# Side-chain swaps in a nanobody designed against a bacterial methyltransferase

The target is a bacterial methylated-DNA--protein-cysteine methyltransferase.

Target sequence: MKPTTHRVKATVLSPLGPLLLAATPSGLSGVWFMDQRHLPAEREVQDWTPVRDNAILNTAADQLTAFFAHRLNRFDLPLDLSAGTAFQSSVWRALLDIPFGQTRSYGELARAIGKPAAVRAVGAAIGRNPLGIVVPCHRVIGAQGALTGYAGGLDRKAALLRLEGALIDKAHQSQGQTTSTGHPAAQPLPAH

Starting nanobody, numbered sequentially along the chain: QVQLQESGGGLVQPGGSLRLSCAASGRIDSDYFLSWFRQAPGKEREFVATAFWSSDDTFYADSVQGRFTVSRDNAKNTVYLQMNSLKPEDTAVYYCAIARIGSRLGENVYWGQGTQVTVSS

Co-folded model of the target and the binder:
Amino acid sequence: MKPTTHRVKATVLSPLGPLLLAATPSGLSGVWFMDQRHLPAEREVQDWTPVRDNAILNTAADQLTAFFAHRLNRFDLPLDLSAGTAFQSSVWRALLDIPFGQTRSYGELARAIGKPAAVRAVGAAIGRNPLGIVVPCHRVIGAQGALTGYAGGLDRKAALLRLEGALIDKAHQSQGQTTSTGHPAAQPLPAH
Amino acid sequence: QVQLQESGGGLVQPGGSLRLSCAASGRIDSDYFLSWFRQAPGKEREFVATAFWSSDDTFYADSVQGRFTVSRDNAKNTVYLQMNSLKPEDTAVYYCAIARIGSRLGENVYWGQGTQVTVSS
């Protein structure tokens, strides 16, 4: 079986729940909410080496800390996307081109990779993104603004989009305006 | 140093309700968030909900959305988890944890001792 010395792991707490981070010598290889769909198998993760002081994981944790504190809008660290198929890797790399605070439709992403007929396959590849937040699959939405799917759950997708000021809230805004308390519910996350 | 004390657990029939409390002592400022976790027998600890100390923002895991509600009482330095429509699968030890936004797990994170919730007929 493969040695475990090529993958290291650490856990960080975020306001949206704990994150499992993983790295290879080539770069950051995983960011997962620990209760999300499509986690690596528990037995596989148990073979990875827990570390307290690894340069790649420290950089990722520092940048994630800054991201949640509204002090960072672009991740800058080595990424290891080699575990995916060629198609998956092309989709994940195209996600990296979506700027902070913006969204794209699934169709726009399919066109960006030169495969406009492959919208369903693009959606499937997005759902298997191993680098949540850092590879910004949360920035992909339905053509009418629907938050259609997210491996970490739709409430996390909405929270990430609000943090970025990419307000997709047609359904949320109309629901919030009917509350008897009089509080407007459809407002972006605070910038600070 | 922040210290946390959970309370309010107990035995309840399916469909019933419980309210858990997490009382914090020590200095807490606006950058903190409090998360509820639970651990069922033979399972890993799982995220339940987050409340922010200085805002009304909340966030829930899908498995409890619509059934559980977090709230806080700043005068008592306490966060509550109101659990409604309880199911046997909600049976677990419930923990609260408080940290600064972006804090690493195990670094500057304060955990309570846990309170048992049992849902059975």

All structures and binding outcomes below are computed predictions, not measurements.

## Step 1

For predicted binding, p.Arg100Leu with p.Val109Ala, both in CDR3, is beneficial, and this variant becomes the current lead. Neither arginine nor leucine at binder position 100 makes steady contact. Val109 rests against target Leu13, which the smaller alanine only grazes. These contacts do not explain the gain.

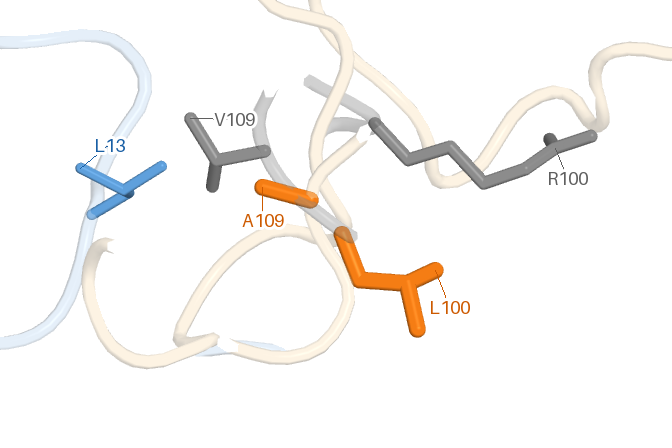
Swaps p.Val109Ala and p.Arg100Leu with target Leu13, showing old side chains in gray, new ones in orange and target residues in blue. The close-ups each come from a single predicted structure, whose polar contacts are dashed; the text counts only contacts that most of the models share.

## Step 2

With p.Phe52Asp in CDR2 and p.Gly102Asp and p.Arg104Gly in CDR3, the binder is expected to bind far less strongly. No reliable pose emerges. In the current lead, Phe52 touches target Pro15, Gly102 pairs backbones with target Leu13, and Arg104 hydrogen-bonds to target Arg52 and Asn58. Crowding at 102 or losing the arginine's bonds could be responsible.

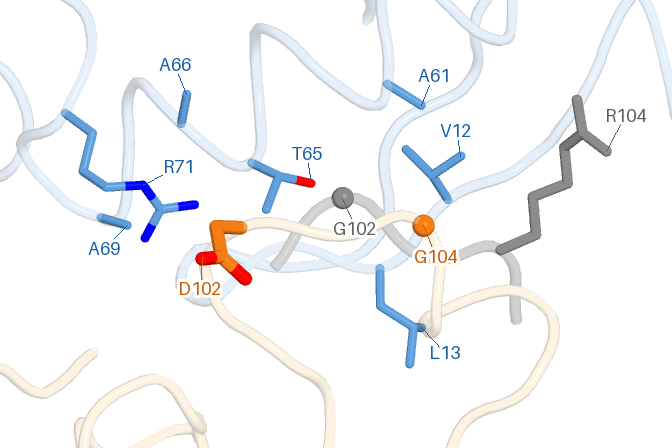
Swaps p.Arg104Gly and p.Gly102Asp laid onto the earlier pose, near target Val12, Leu13, Ala61 and Thr65.

## Step 3

The CDR3 variant p.Ile101Gly with p.Leu105Ile has much higher predicted affinity and becomes the current lead. Gly101 gives up the isoleucine's packing against target Pro15 and Phe68 but keeps its backbone hydrogen bond to Thr65. Ile105 still contacts target Leu13, without the leucine's backbone bond to Thr11. Binder Asp31 gains contact with target Ala69, and binder Asp57 with Ala159 and Arg162, suggesting that the smaller, more flexible glycine may let the binder settle better.

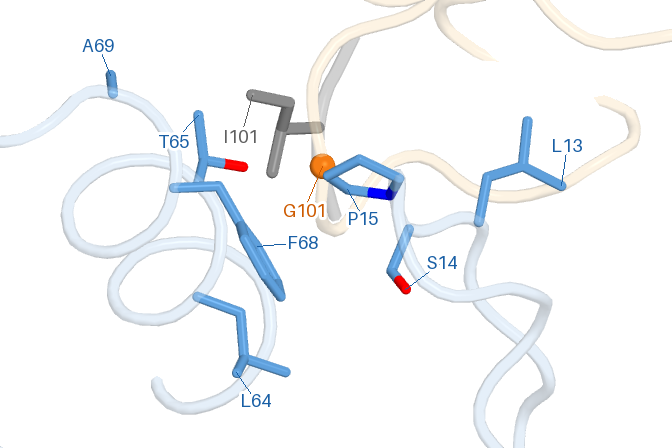
Swap p.Ile101Gly beside target Pro15, Thr65 and Phe68.

## Step 4

Modelling p.Phe52Ser and p.Asp57Phe in CDR2 with p.Arg104Lys in CDR3 leaves the interface about as strong, and the current lead stays. Binder position 52 has no steady contact before or after. Phe57 trades the salt bridge to target Arg162 for packing against Pro15, Leu16 and Gln187 through Pro190. Lys104 retains hydrogen bonds to target Arg52 and Asn58, while binder Glu107 forms a salt bridge with that arginine. Gains and losses may cancel.

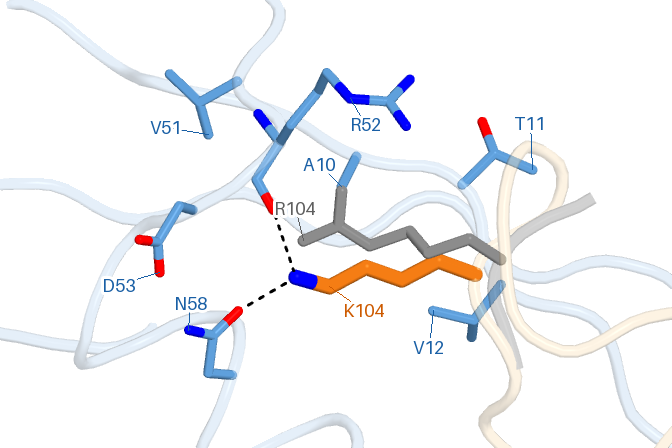
Swap p.Arg104Lys near target Val51, Arg52 and Asn58.

## Step 5

Combining p.Phe52Gln in CDR2 with p.Ala99Gly in CDR3 is predicted to be strongly detrimental. The variant cannot be placed with confidence. In the current lead, Phe52 lacks steady contact and Ala99 only brushes target Leu13, so the contacts explain little. Glycine might loosen the base of CDR3.

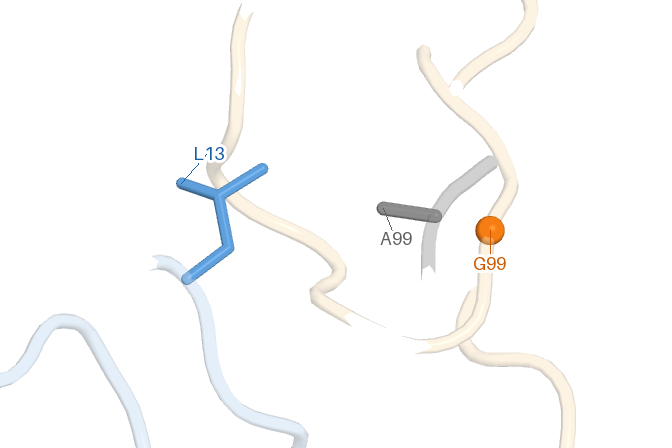
Swap p.Ala99Gly laid onto the earlier pose, beside target Leu13.

## Step 6

Given p.Phe52Arg in CDR2 and p.Gly102Val in CDR3, the binder is predicted to bind much less strongly. Arg52 of the binder newly reaches target Pro15 and the Phe68 backbone. Val102 lodges among target Val12, Ser14, Ala61, Leu64 and Phe68, but the glycine's backbone bond to Leu13 disappears, as do binder Asp31's contacts with target Ala69 and Arg71. The added bulk may prop the surfaces apart.

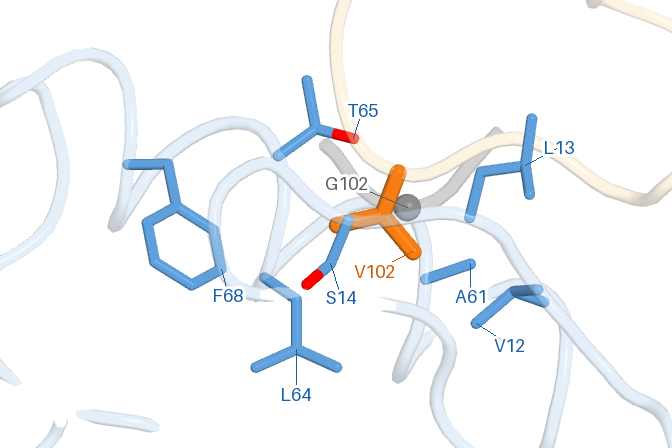
Swap p.Gly102Val among target Val12, Leu13, Ser14, Ala61, Leu64 and Phe68.

## Step 7

For p.Phe33Tyr in CDR1, p.Phe59Tyr in CDR2 and p.Leu100Thr in CDR3, computed affinity is lower than the current lead's. Tyr33 hydrogen-bonds to the target backbone at Leu13 and Ser14 but stops packing against Leu13. Tyr59 loses target Ala159, and Thr100 only skims target Thr65, where leucine sat snugly. The pose shifts, breaking binder Asp57's salt bridge and bringing binder Asp62 near the like-charged target Asp155. These largely nonpolar contacts may accommodate hydroxyl groups poorly.

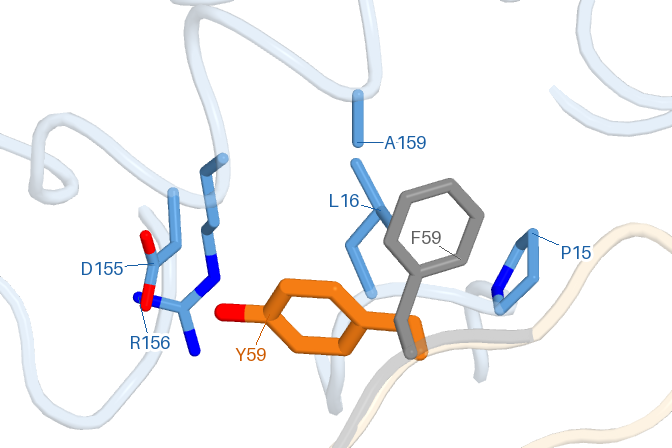
Swap p.Phe59Tyr near target Leu16, Asp155, Arg156 and Ala159, with the old binder laid onto the new pose.

## Step 8

The model indicates that p.Arg104Tyr, p.Gly106Asp and p.Glu107Ser, all in CDR3, together strengthen the interface, making this the current lead. Tyr104 lies against target Ala10, Val12, Arg52 and Ala61 and hydrogen-bonds to Leu57 and Asn58. Asp106 forms a salt bridge with target Arg52, where glycine made no steady contact, while Ser107 loses the glutamate's faint touch there. Binder Ile105 gains a backbone bond to target Thr11. Replacing a positive charge near the target's arginine and adding a negative one plausibly helps, as may the aromatic packing.

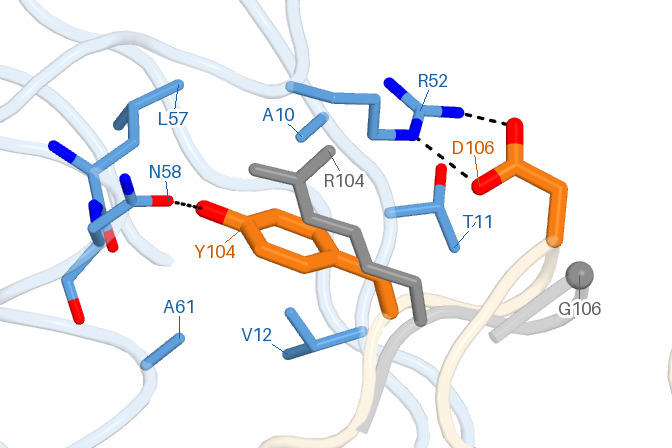
Swaps p.Arg104Tyr and p.Gly106Asp near target Ala10, Val12, Arg52, Asn58 and Ala61.

## Step 9

In terms of predicted binding, p.Asp31Thr in CDR1, p.Phe59Leu in CDR2 and p.Asp106Val in CDR3 are together highly detrimental. No dependable pose is found. The swaps remove the aspartates that pair with target Arg71 and Arg52, along with the ring that covers target Leu16, Asp155, Arg156 and Ala159. Any of these losses could matter.

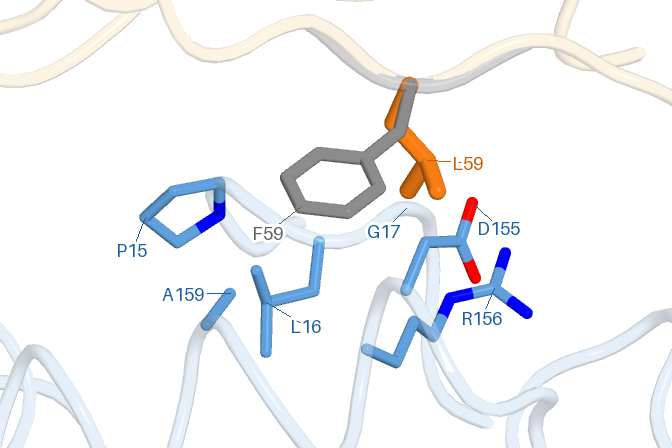
Swap p.Phe59Leu laid onto the earlier pose, near target Leu16, Asp155, Arg156 and Ala159.

## Step 10

Carrying p.Gly101Leu and p.Ile105Leu in CDR3, the binder is expected to hold the target far less tightly. Leu105 keeps the isoleucine's contacts with target Thr11 and Leu13. Leu101 adds packing against target Pro15, Thr65, Phe68 and Ala69 but loses the glycine's bond to the Thr65 backbone. The pose moves, and binder Asp31 leaves target Ala69. This roughly reverses step 3 and suggests that bulk at 101 hinders close seating.

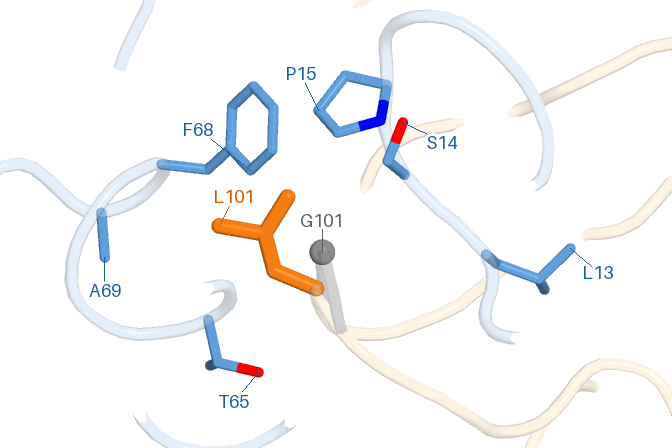
Swap p.Gly101Leu among target Pro15, Thr65, Phe68 and Ala69.

## Step 11

The variant with p.Ser30Trp in CDR1 and p.Asp106Trp in CDR3 has far lower predicted affinity. Binder position 30 makes no steady contact either way. Trp106 gives up the salt bridge to target Arg52 and lies against Thr11, Leu13 and Pro18 in a shifted pose. The new packing apparently fails to offset the lost charge pair and the displacement.

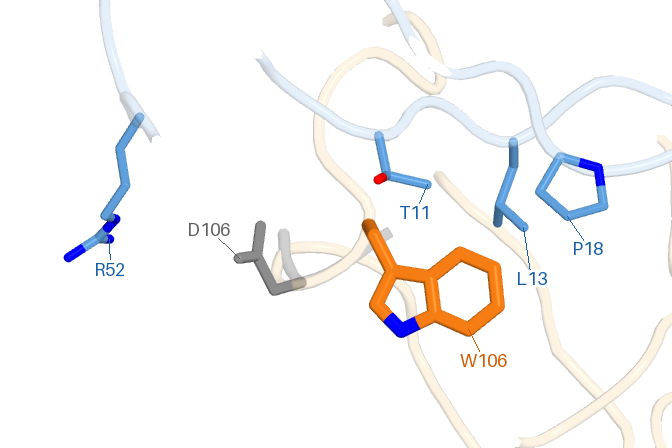
Swap p.Asp106Trp with target Thr11, Leu13, Pro18 and Arg52.

## Step 12

In the model, p.Gly102Glu with p.Tyr104Met, both in CDR3, greatly weakens the interface. Glu102 loses the backbone bond to target Leu13 and approaches the like-charged target Asp62. Met104 now bonds to that Leu13 backbone and touches Val12, Leu64 and Thr65, giving up the tyrosine's contacts with Arg52 and Asn58. The pose shifts, consistent with position 102 having little room for a side chain.

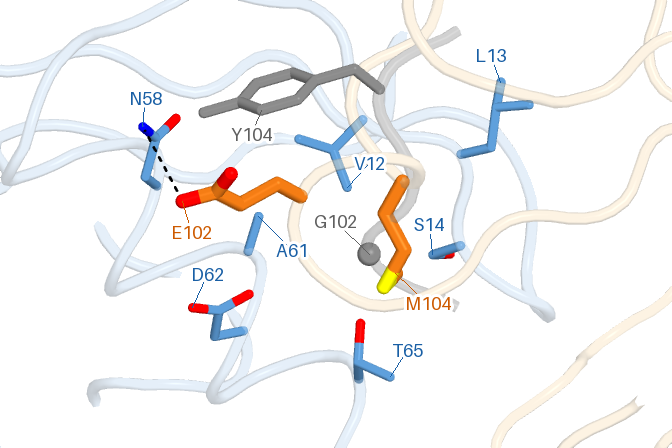
Swaps p.Tyr104Met and p.Gly102Glu near target Val12, Leu13, Asn58, Asp62 and Thr65.

## Step 13

Pairing p.Gly101His with p.Asp106Gln in CDR3 is computed to be very detrimental to binding. His101 loses the glycine's hydrogen bonds to target Thr65 and only grazes target Asp62. Neutral Gln106 still touches target Arg52 but cannot form a salt bridge. The binder moves, pulling its Leu100 off Thr65. Both the bulk and the lost charge are plausible causes.

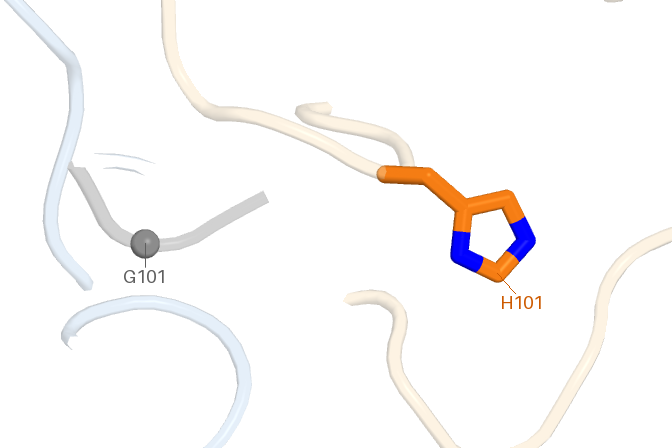
Swap p.Gly101His, with the old binder laid onto the new pose and no target residue close enough to be drawn.

## Step 14

With p.Ser54Asp and p.Asp57Asn in CDR2, the binder is predicted to bind about as strongly, and the current lead is retained. Binder position 54 has no steady contact in either form. Asn57 loses the salt bridge to target Arg162, which, as in step 4, appears dispensable.

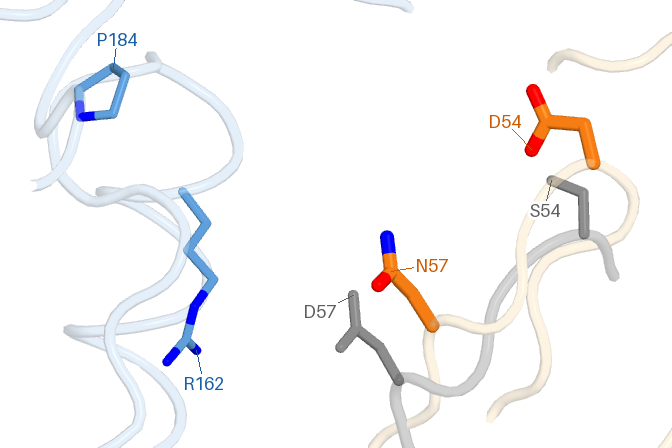
Swaps p.Asp57Asn and p.Ser54Asp with target Arg162 and Pro184.

## Step 15

For p.Asp31Phe in CDR1, p.Phe52Tyr in CDR2 and p.Asp106Tyr in CDR3, modelled affinity is lower than the current lead's. Tyr52 touches target Pro15 as the phenylalanine does. Phe31 and Tyr106 find no steady contact, forfeiting the salt bridges to target Arg71 and Arg52, and the pose shifts. Aromatic rings seem poor substitutes for these charge pairs.

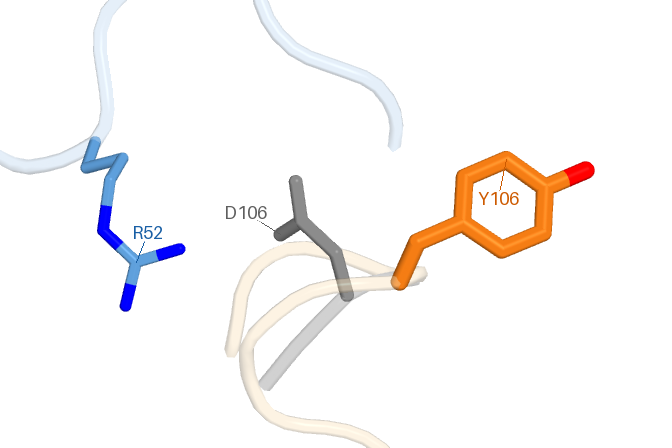
Swap p.Asp106Tyr with target Arg52.

## Final design and target preferences

The best design comes from step 8 and carries the swaps of steps 1, 3 and 8. Its interface is confidently modelled, and it is predicted to bind far better than the starting nanobody.

Final sequence: QVQLQESGGGLVQPGGSLRLSCAASGRIDSDYFLSWFRQAPGKEREFVATAFWSSDDTFYADSVQGRFTVSRDNAKNTVYLQMNSLKPEDTAVYYCAIALGGSYIDSNAYWGQGTQVTVSS

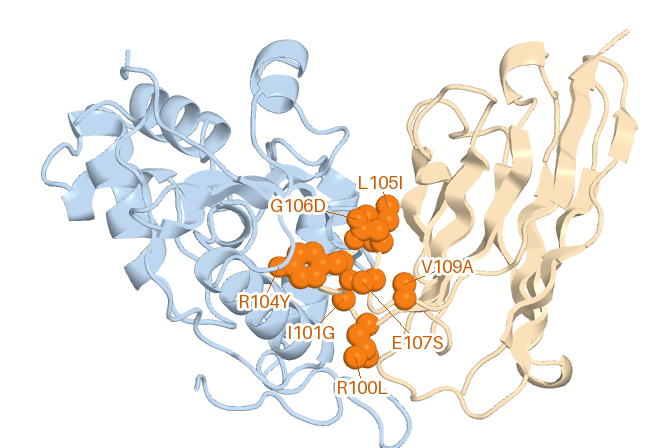
The final complex, with the target in pale blue, the binder in pale orange and side chains that differ from the start as orange spheres.

Because every step combines swaps, preferences at single positions are inferences. The predictions favor a CDR3 that lies close against the target. Binder Gly101 bonds to target Thr65, while binder Gly102, Ser103 and Ile105 pair backbones with target Leu13 and Thr11. Glycine is preferred at both 101 and 102, even over residues that add packing.

The target stretch from Leu13 to Pro18 is covered mainly by nonpolar binder side chains: Phe33, Phe52, Phe59, Ile105 and the framework's Phe37 and Phe47, of which the last two are untested. Tyrosine at binder position 104 supplies both packing and hydrogen bonds between target Val12 and Asn58. Aspartates at binder positions 31 and 106 complement target Arg71 and Arg52, whereas positions 54 and 57 appear tolerant.

The predictions disfavor bulk at binder positions 101 and 102, an acidic side chain near target Asp62, uncharged replacements for Asp31 or Asp106 and, more tentatively, added hydroxyl groups at 33, 59 and 100.